Mutating a nanobody against a peptidoglycan binding-like domain

The target is a peptidoglycan binding-like domain-containing protein from Streptomycetaceae, possibly one domain of a longer chain, and the binder is a 113-residue nanobody. All structures are models, and the effect of each change on binding is computed rather than measured.

Target sequence: MTKQPPATVTTTRVAPPENPVPRGPANSCNYTSSRPTIRRGSSGAAVQQAQCYLNLSMTGVSMPEDGDFGPVTEAATRRFQRCAGITVDGLIGPQTWSYLIYWADSSTYLC

Starting nanobody: QVQLQESGGGLVQPGGSLRLSCAASGTGASVNSMGWYRQAPGKERELVASISGSGRLEYAESVEGRFTISRDNVKNTLYLQMNSLKPEDTAMYYCRDKRSKSWGQGTQVTVSS

Predicted structure:
């Protein structure tokens, strides 16, 4: 199938994401390169990074990138995981980080 | 708040060319991923071409080889060079900034023999 439909709300079952470092002037998610497992209750630059990626990945998500992994961040994480077709646990571990990096750098939205 | 203004649309014959521009301005003007979309009457808005944050390019199958997206980071302007235009390319063309999710007002492209 050679179609690349531009549906910004279409969830595509994507092969394992490329793992590029999101850099460059057009990518504004530059809080940290660290990728620890984070969850409800976590704080700091890694949480800001994840919040930025979540905001970039989904049209219906817009939260402060305040570095506090609260209920809004957890809900956005679960929505991202559901849309991406990965484990929906609200934790941002290595798999979720990889998907976030891919979708934040995508020209379209996951959902 | 980012503001987007498209220009460069118009009436052109099949086989012709147009270059669209999308100027981004406003407080905290974005340099995030940007894309061109189009909407013909009665159809859903569809992605035409886009630039990712890392600079990767993407094109709809229907325009690949004919359209070229580019960006001037100094001018904060996105371009769409449209060559070999067909009647099927007739639509309102919009740019979108990925981070702000903002749309421009659109510029009409009409390809008519």
């Amino acid at each position: 199938m050679t179609k690349q439909p531009p549906a910004t709300v279409t969830t595509t079952r994507v092969a394992p994401p490329e793992n590029p470092v999101p850099r460059g002037p057009a990518n504004s998610c530059n809080y940290t390169s660290s990728r620890p497992t984070i969850r409800r209750g976590s704080s700091g630059a890694a949480v800001q990074q994840a919040q930025c990626y979540l905001n970039l990945s989904m049209t219906g998500v817009s939260m402060p990138e305040d570095g506090d992994f609260g209920p809004v961040t957890e809900a956005a994480t679960r929505r991202f995981q559901r849309c991406a077709g990965i484990t929906v646990d609200g934790l941002i571990g290595p798999q979720t980080w990889s998907y976030l990096i891919y979708w934040a750098d995508s020209s379209t939205y996951l959902c | 708040q980012v503001q987007l203004q498209e220009s460069g649309g118009g009436l052109v014959q099949p086989g012709g060319s147009l270059r669209l521009s999308c100027a981004a301005s406003g407080t905290g003007a974005s340099v995030n991923s940007m894309g061109w979309y189009r909407q013909a009457p009665g159809k859903e808005r569809e992605l035409v071409a886009s630039i990712s944050g890392s600079g990767r390019l993407e094109y709809a199958e229907s325009v690949e080889g004919r359209f070229t997206i580019s960006r001037d980071n100094v001018k904060n302007t996105l371009y769409l060079q449209m060559n070999s235009l067909k009647p099927e390319d007739t639509a309102m063309y919009y740019c979108r900034d990925k981070r702000s999710k903002s749309w421009g007002q659109g510029t009409q492209v009409t390809v008519s023999s």

Residues are numbered sequentially along each chain, with no antibody numbering scheme.

The starting design sits on the target through CDR2 and CDR3. In CDR2, Ser52, Gly53, Ser54 and Arg56 gather around target Asp105, at the end of a helix, while Ser50 and Glu58 hydrogen-bond to target Ser107. In CDR3, Lys98 bonds to the target backbone near that helix end, and Arg99 lies against target Leu56 while forming a salt bridge with Glu65. Binder Arg96, Lys98 and Lys101 all rest on target Tyr109. Each design is compared with the reference, the best design up to that point, which is initially this one.

Design 1. Lys98Tyr is predicted to bind much worse. The lysine hydrogen-bonds to the backbone of target Trp103, Ala104, Ser106 and Thr108, whereas the tyrosine variant cannot be placed on the target with confidence. Carbonyl oxygens at the end of a helix suit a positively charged amino group, and a bulky, neutral ring probably cannot take its place.

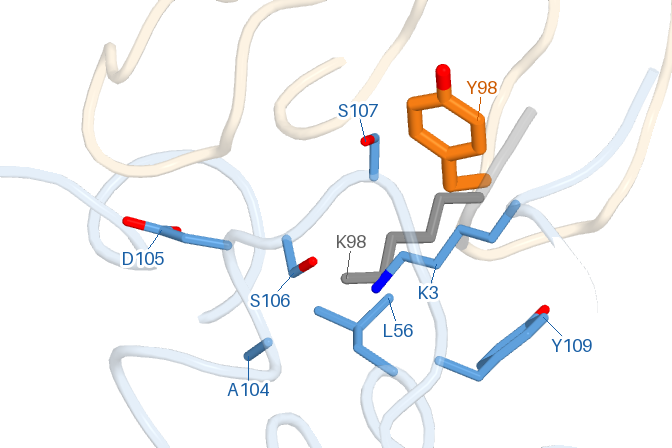
Lys98Tyr near target Ala104, Ser106 and Tyr109, with the old side chain gray, the new one orange and target residues blue. Here and below, any dashes link polar atoms that lie close in one sampled model; a bond that most other predictions lack is treated as absent in the text.

Design 2. With Ser52Asp and Arg56Phe, predicted binding is reduced. In the reference, Ser52 bonds to the backbone of target Asp105 and Arg56 forms a salt bridge with its side chain. The variant yields no reliable pose. Adding a negative charge beside Asp105 while removing a positive one is plausibly unfavorable, though the two effects cannot be separated.

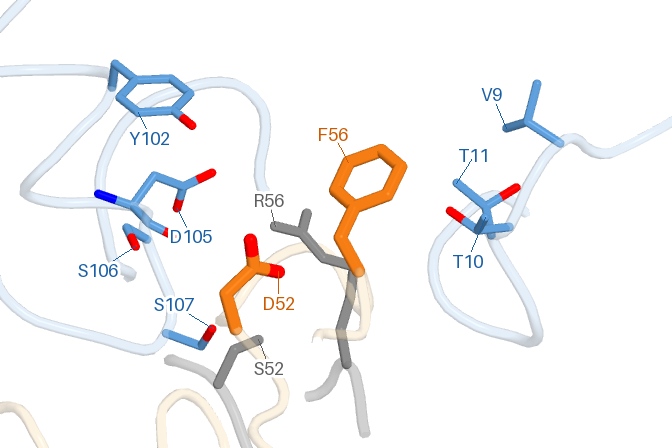
Ser52Asp and Arg56Phe with target Tyr102, Asp105, Ser106 and Ser107.

Design 3. Glu58Leu leaves predicted binding essentially unchanged. The glutamate's hydrogen bond to target Ser107 gives way to a leucine contact with Thr108. The pose moves, and binder Ser50 gains a bond to the backbone of target Ser107. The trade looks roughly even, and the reference keeps Glu58.

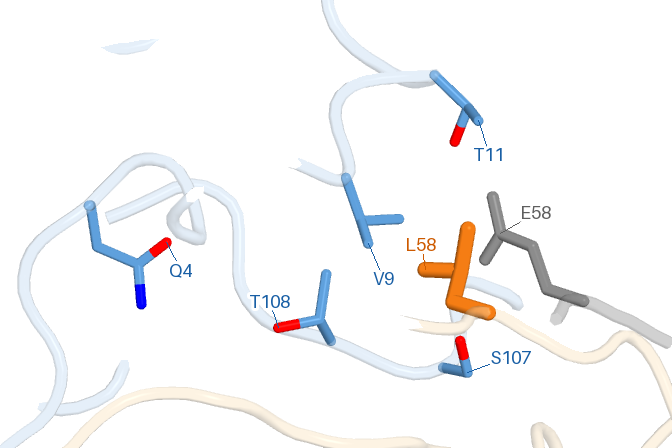
Glu58Leu with target Val9, Ser107 and Thr108.

Design 4. Val31Ser and Ser33Pro are made together in CDR1, and predicted affinity rises. Val31 has no lasting contact, while Ser31 grazes target Pro25, Ala26 and Asn27. Ser33 only brushes target Ser106, but Pro33 sits against both Asp105 and Ser106. Binder Gly53 gains a backbone bond to target Asp105, although Glu58 loses its bond and the packing of Ser50 and Arg96 loosens. Proline may stiffen the loop in a useful shape, but either mutation could be responsible. Both are carried into the new reference.

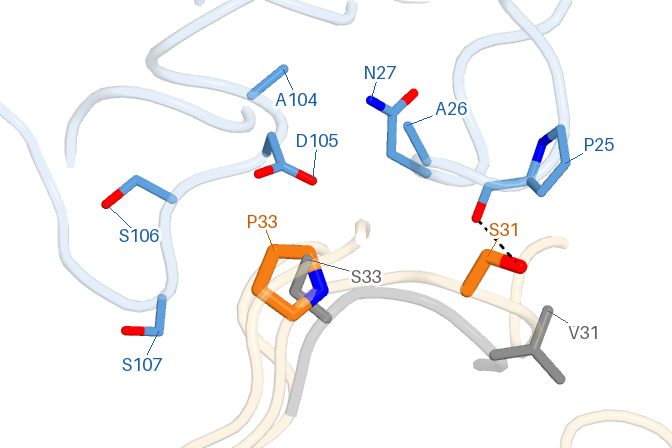
Val31Ser and Ser33Pro with target Pro25, Ala26, Asn27, Asp105 and Ser106.

Design 5. The combination of Pro33Leu and Arg96Ile is predicted to bind worse. Leu33 gives up the proline's place on target Asp105 and Ser106 and only just reaches Pro25. Ile96 lacks even the arginine's light contact with target Tyr109. As the binder moves, its Asn32 also loses a bond to the backbone of target Ser28. Neither greasy side chain seems to find a surface to cover.

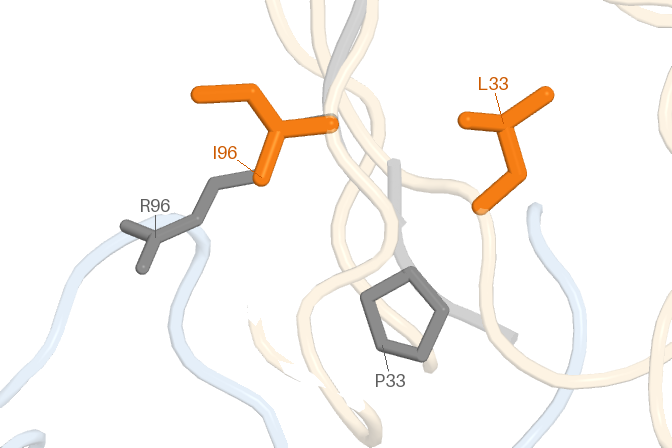
Pro33Leu and Arg96Ile, with the old binder overlaid on the new pose and no target residue near enough to draw.

Design 6. For Asn32Gln with Gly53Tyr, predicted affinity falls. Asn32 lies against target Asn27 and hydrogen-bonds to Ser28, but the longer glutamine merely skims Ser28. Tyr53 adds contacts with target Ala26 and Asn27, yet the pose changes and binder Pro33 comes off target Asp105. The ring's new contacts apparently do not make up for what the pair disturbs.

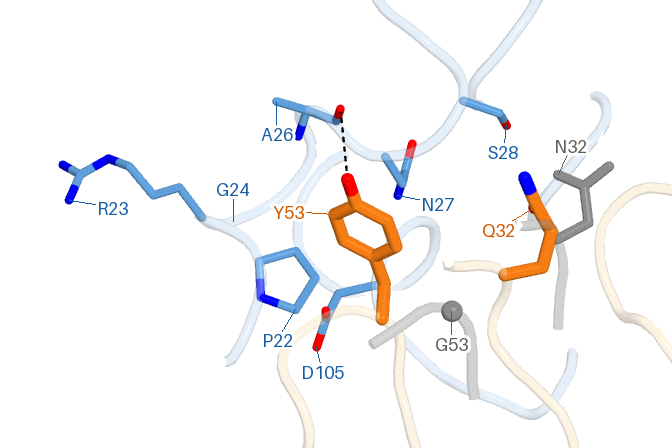
Asn32Gln and Gly53Tyr with target Ala26, Asn27, Ser28 and Asp105.

Design 7. Ser54Asn together with Glu58Arg reduces predicted binding. Ser54 bonds to target Asp105 through both its backbone and its hydroxyl, while Asn54 rests on Ala26 instead. Binder Ser52 loses its hold on Asp105 too. Position 58 stays marginal, with the arginine only brushing target Ser107 and Thr108, so the loosened grip on the aspartate is the likelier cause.

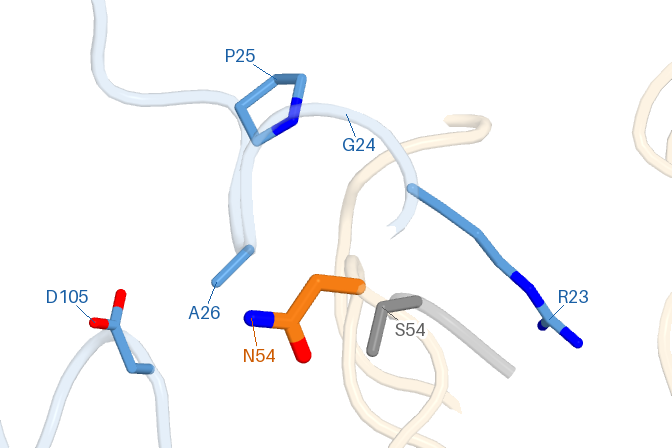
Ser54Asn with target Pro25, Ala26 and Asp105.

Design 8. When Asn32Val accompanies Pro33Gln, predicted affinity falls sharply. Valine cannot make the asparagine's side-chain hydrogen bonds, and it leaves target Asn27 and Ser28 for Leu56. Gln33 moves from the proline's site over to target Ser107. In the altered pose, binder Glu58 and Lys98 gain bonds while Ser50 and Gly53 lose them. The pair probably unseats CDR1 and disturbs CDR2 along with it.

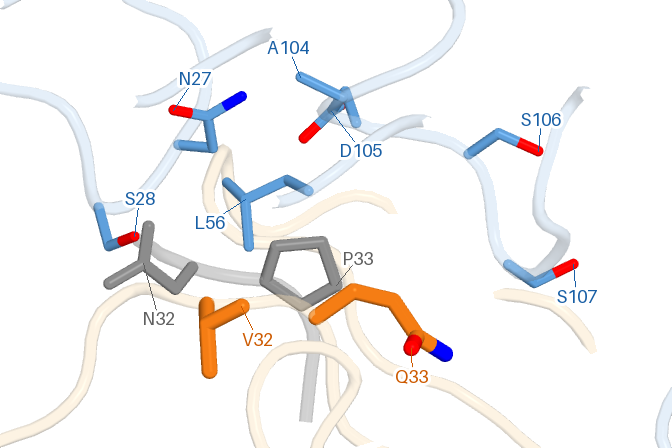
Asn32Val and Pro33Gln with target Asn27, Ser28, Leu56, Asp105 and Ser107.

Design 9. The Ser52Met and Lys98Asp variant is predicted to bind far worse, and no trustworthy pose emerges. Methionine removes a hydroxyl that bonds to target Asp105. Aspartate puts a short, negative side chain where the lysine reaches the backbone of target Trp103, Ser106 and Thr108. Design 1 suggests that losing the lysine could be enough by itself.

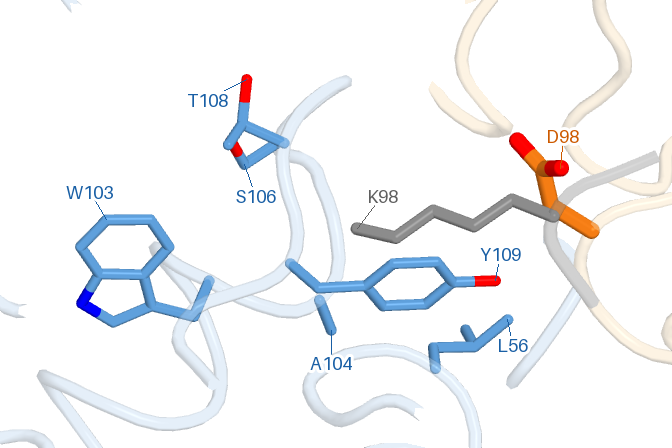
Lys98Asp with target Trp103, Ala104, Ser106, Thr108 and Tyr109.

Design 10. With Ser54Gly and Arg96Tyr, the nanobody is predicted to bind worse. Gly54 keeps the backbone bond to target Asp105 but has no hydroxyl to offer. Tyr96 makes fuller contact than the arginine, lying against target Pro5 and Tyr109 and hydrogen-bonding to the latter. The lost hydroxyl may outweigh these gains, although the tyrosine could carry a cost of its own.

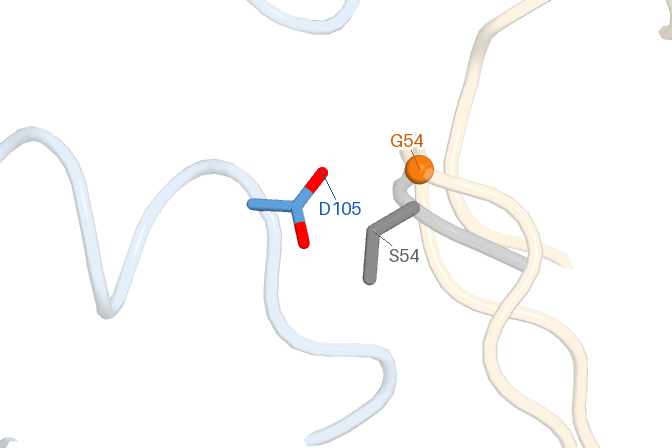
Ser54Gly with target Asp105.

Design 11. Gly53Ser and Ser54Leu lower predicted affinity. Ser53 adds a side-chain bond to target Asp105 and touches Ala26 and Asn27. Leu54 leans on target Arg23 and Asp105 but loses the hydroxyl bond, and binder Ser52 also stops bonding to the aspartate. As in designs 7 and 10, the loss coincides with replacing Ser54, and a serine next door does not appear to compensate.

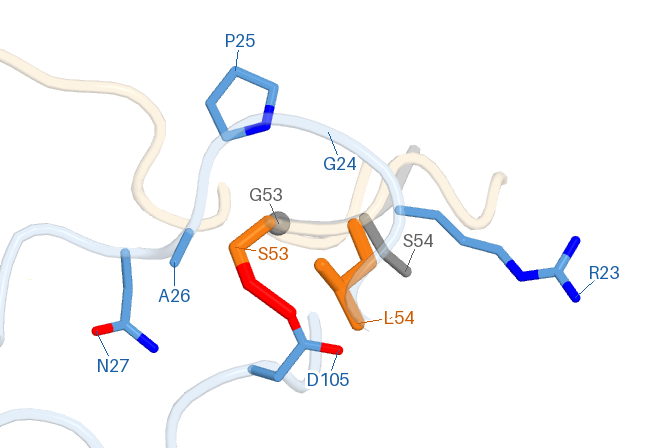
Gly53Ser and Ser54Leu with target Arg23, Ala26, Asn27 and Asp105.

Design 12. Predicted binding is reduced by Arg96Thr alone. The arginine's slight contact with target Tyr109 disappears and the pose changes, with binder Pro33 reaching target Ser107 and Lys98 bonding to the backbone of target Leu56. These contacts do not readily explain the loss. Like isoleucine in design 5, threonine branches close to the backbone and may fit this position poorly.

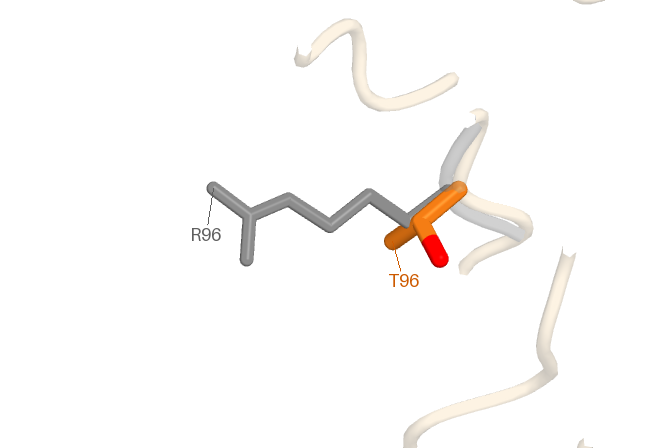
Arg96Thr, with the old binder superimposed on the new pose and no target residue within drawing range.

Design 13. Ser31Tyr with Pro33Val brings a large drop in predicted affinity. Tyr31 presses on target Pro25, which the serine only grazes, and Val33 touches Asp105 and Ser107 but not Ser106. The binder resettles with new bonds from Ser54, Arg56 and Glu58. However, its Asn32, Gly53 and Lys98 lose bonds to target Ser28, Asp105 and Tyr109, respectively. Extra bulk in CDR1, the missing proline or both may force a poorer fit.

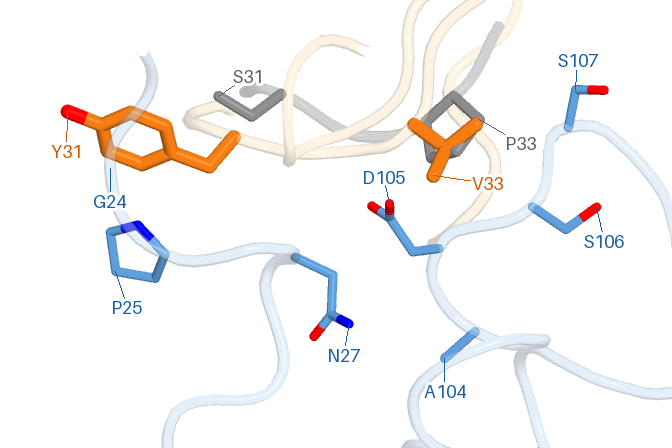
Ser31Tyr and Pro33Val with target Pro25, Asn27, Asp105 and Ser107.

Design 14. For Ser50Thr and Arg99Met, predicted binding is greatly reduced. Thr50 touches target Ser107 without the serine's hydrogen bond. Met99 lies against target Pro25, Ala26 and Leu56 but gives up the arginine's bond to Ser28 and salt bridge with Glu65. In the displaced pose, binder Asn32 stops bonding to target Ser28, and Lys98 loses its backbone bond to target Tyr109. The new packing seems a poor return for these losses, which cannot be pinned on either mutation.

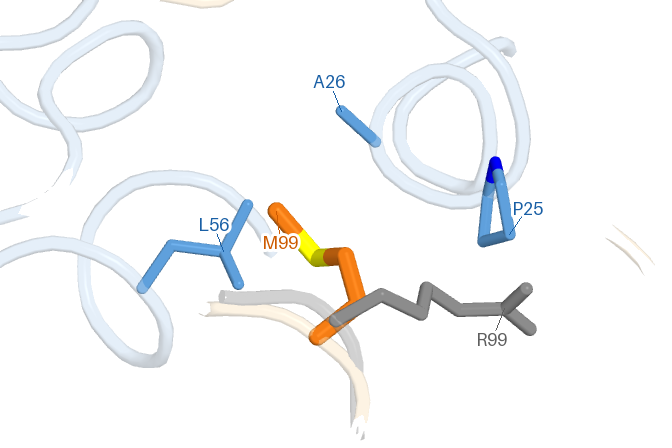
Arg99Met with target Pro25, Ala26 and Leu56, the old binder laid over the new pose.

Design 15. Ser50Phe is predicted to bind better. A hydrogen bond to target Ser107 is replaced by a ring lying across Ser106 and Ser107. The binder tilts or slides so that Pro33 moves from target Asp105 to Leu56, Arg56 bonds to the backbone of target Asp105, and Glu58 regains target Ser107. Binder Asn32 loses its bonds to target Ser28, so these are evidently dispensable in this pose. The broad ring probably covers the loop better than serine can. Phe50 joins the reference.

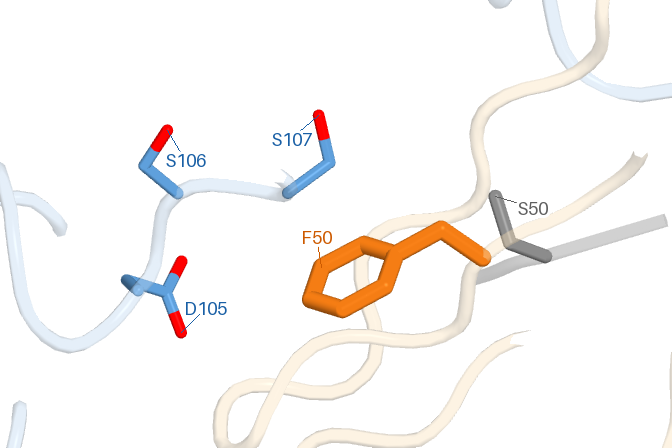
Ser50Phe with target Asp105, Ser106 and Ser107.

Design 16. With Leu57Phe, predicted affinity stays about level. The pose moves, but neither side chain makes a lasting contact with the target, so the ring has no evident way to contribute. The reference keeps Leu57.

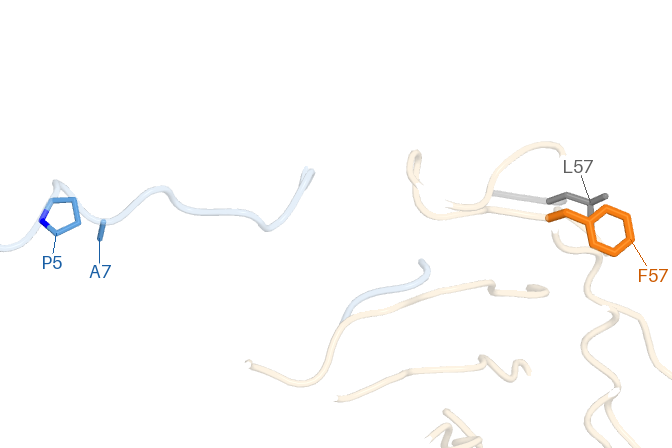
Leu57Phe with target Pro5 and Ala7.

Design 17. With Arg96His and Arg99Leu, predicted binding is improved. His96 rests on target Tyr109, as the arginine now does in the reference. Leu99 surrenders the salt bridge with target Glu65 but, in an adjusted pose, fits against Cys52, Asn55 and Leu56. A compact hydrophobic side chain may suit this helix face, though neither mutation is tested alone. Design 14 also removes Arg99, but with a different residue, partner mutation and reference. Both changes are kept.

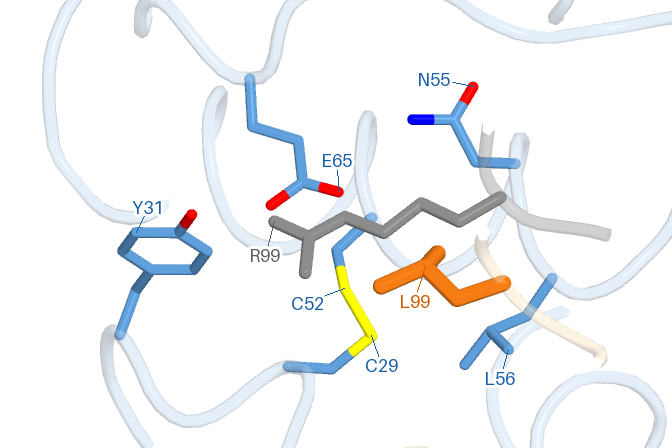
Arg99Leu with target Cys52, Asn55, Leu56 and Glu65.

Design 17 is the best overall. It carries Val31Ser, Ser33Pro, Ser50Phe, Arg96His and Arg99Leu, has a confidently modelled interface, and is predicted to bind far better than the starting nanobody.

Final nanobody: QVQLQESGGGLVQPGGSLRLSCAASGTGASSNPMGWYRQAPGKERELVAFISGSGRLEYAESVEGRFTISRDNVKNTLYLQMNSLKPEDTAMYYCHDKLSKSWGQGTQVTVSS

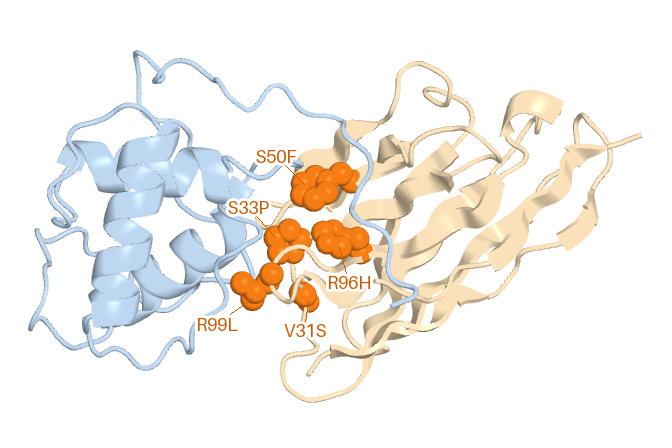
The whole final complex, with the target pale blue, the binder pale orange and the side chains that differ from the start as orange spheres.

Against this target, the predictions favor a polar core with well-fitted packing around it. The clearest need is lysine at binder position 98, bonding to the target backbone around Trp103, Ser106 and Thr108. Target Asp105 appears to want small hydrogen-bond donors and a positive charge, supplied by binder Ser52, Ser54 and Arg56, although these are only ever replaced in paired mutations. Binder Lys101 bonds to the backbone of target Asn55, Met58 and Val61, and framework Arg45 and Leu47 meet target Ala7 and Val9, but none of them is varied.

Around that core, the predictions favor an aromatic ring at binder position 50, over target Ser106 and Ser107. They also favor two pairs: serine at 31 with proline at 33, and histidine at 96 with leucine at 99. In the final pose, these put binder Pro33 and Leu99 on target Leu56, and His96 on target Tyr109. Binder positions 57 and 58 each tolerate a hydrophobic swap without gain.

The predictions discourage replacing binder Lys98, stripping hydroxyls from around target Asp105 or adding an acid beside it, enlarging the side chains at binder positions 31 and 53, and placing a short branched residue at 96. New contacts seem to offer little when they come at the expense of the hold on the target's helix end.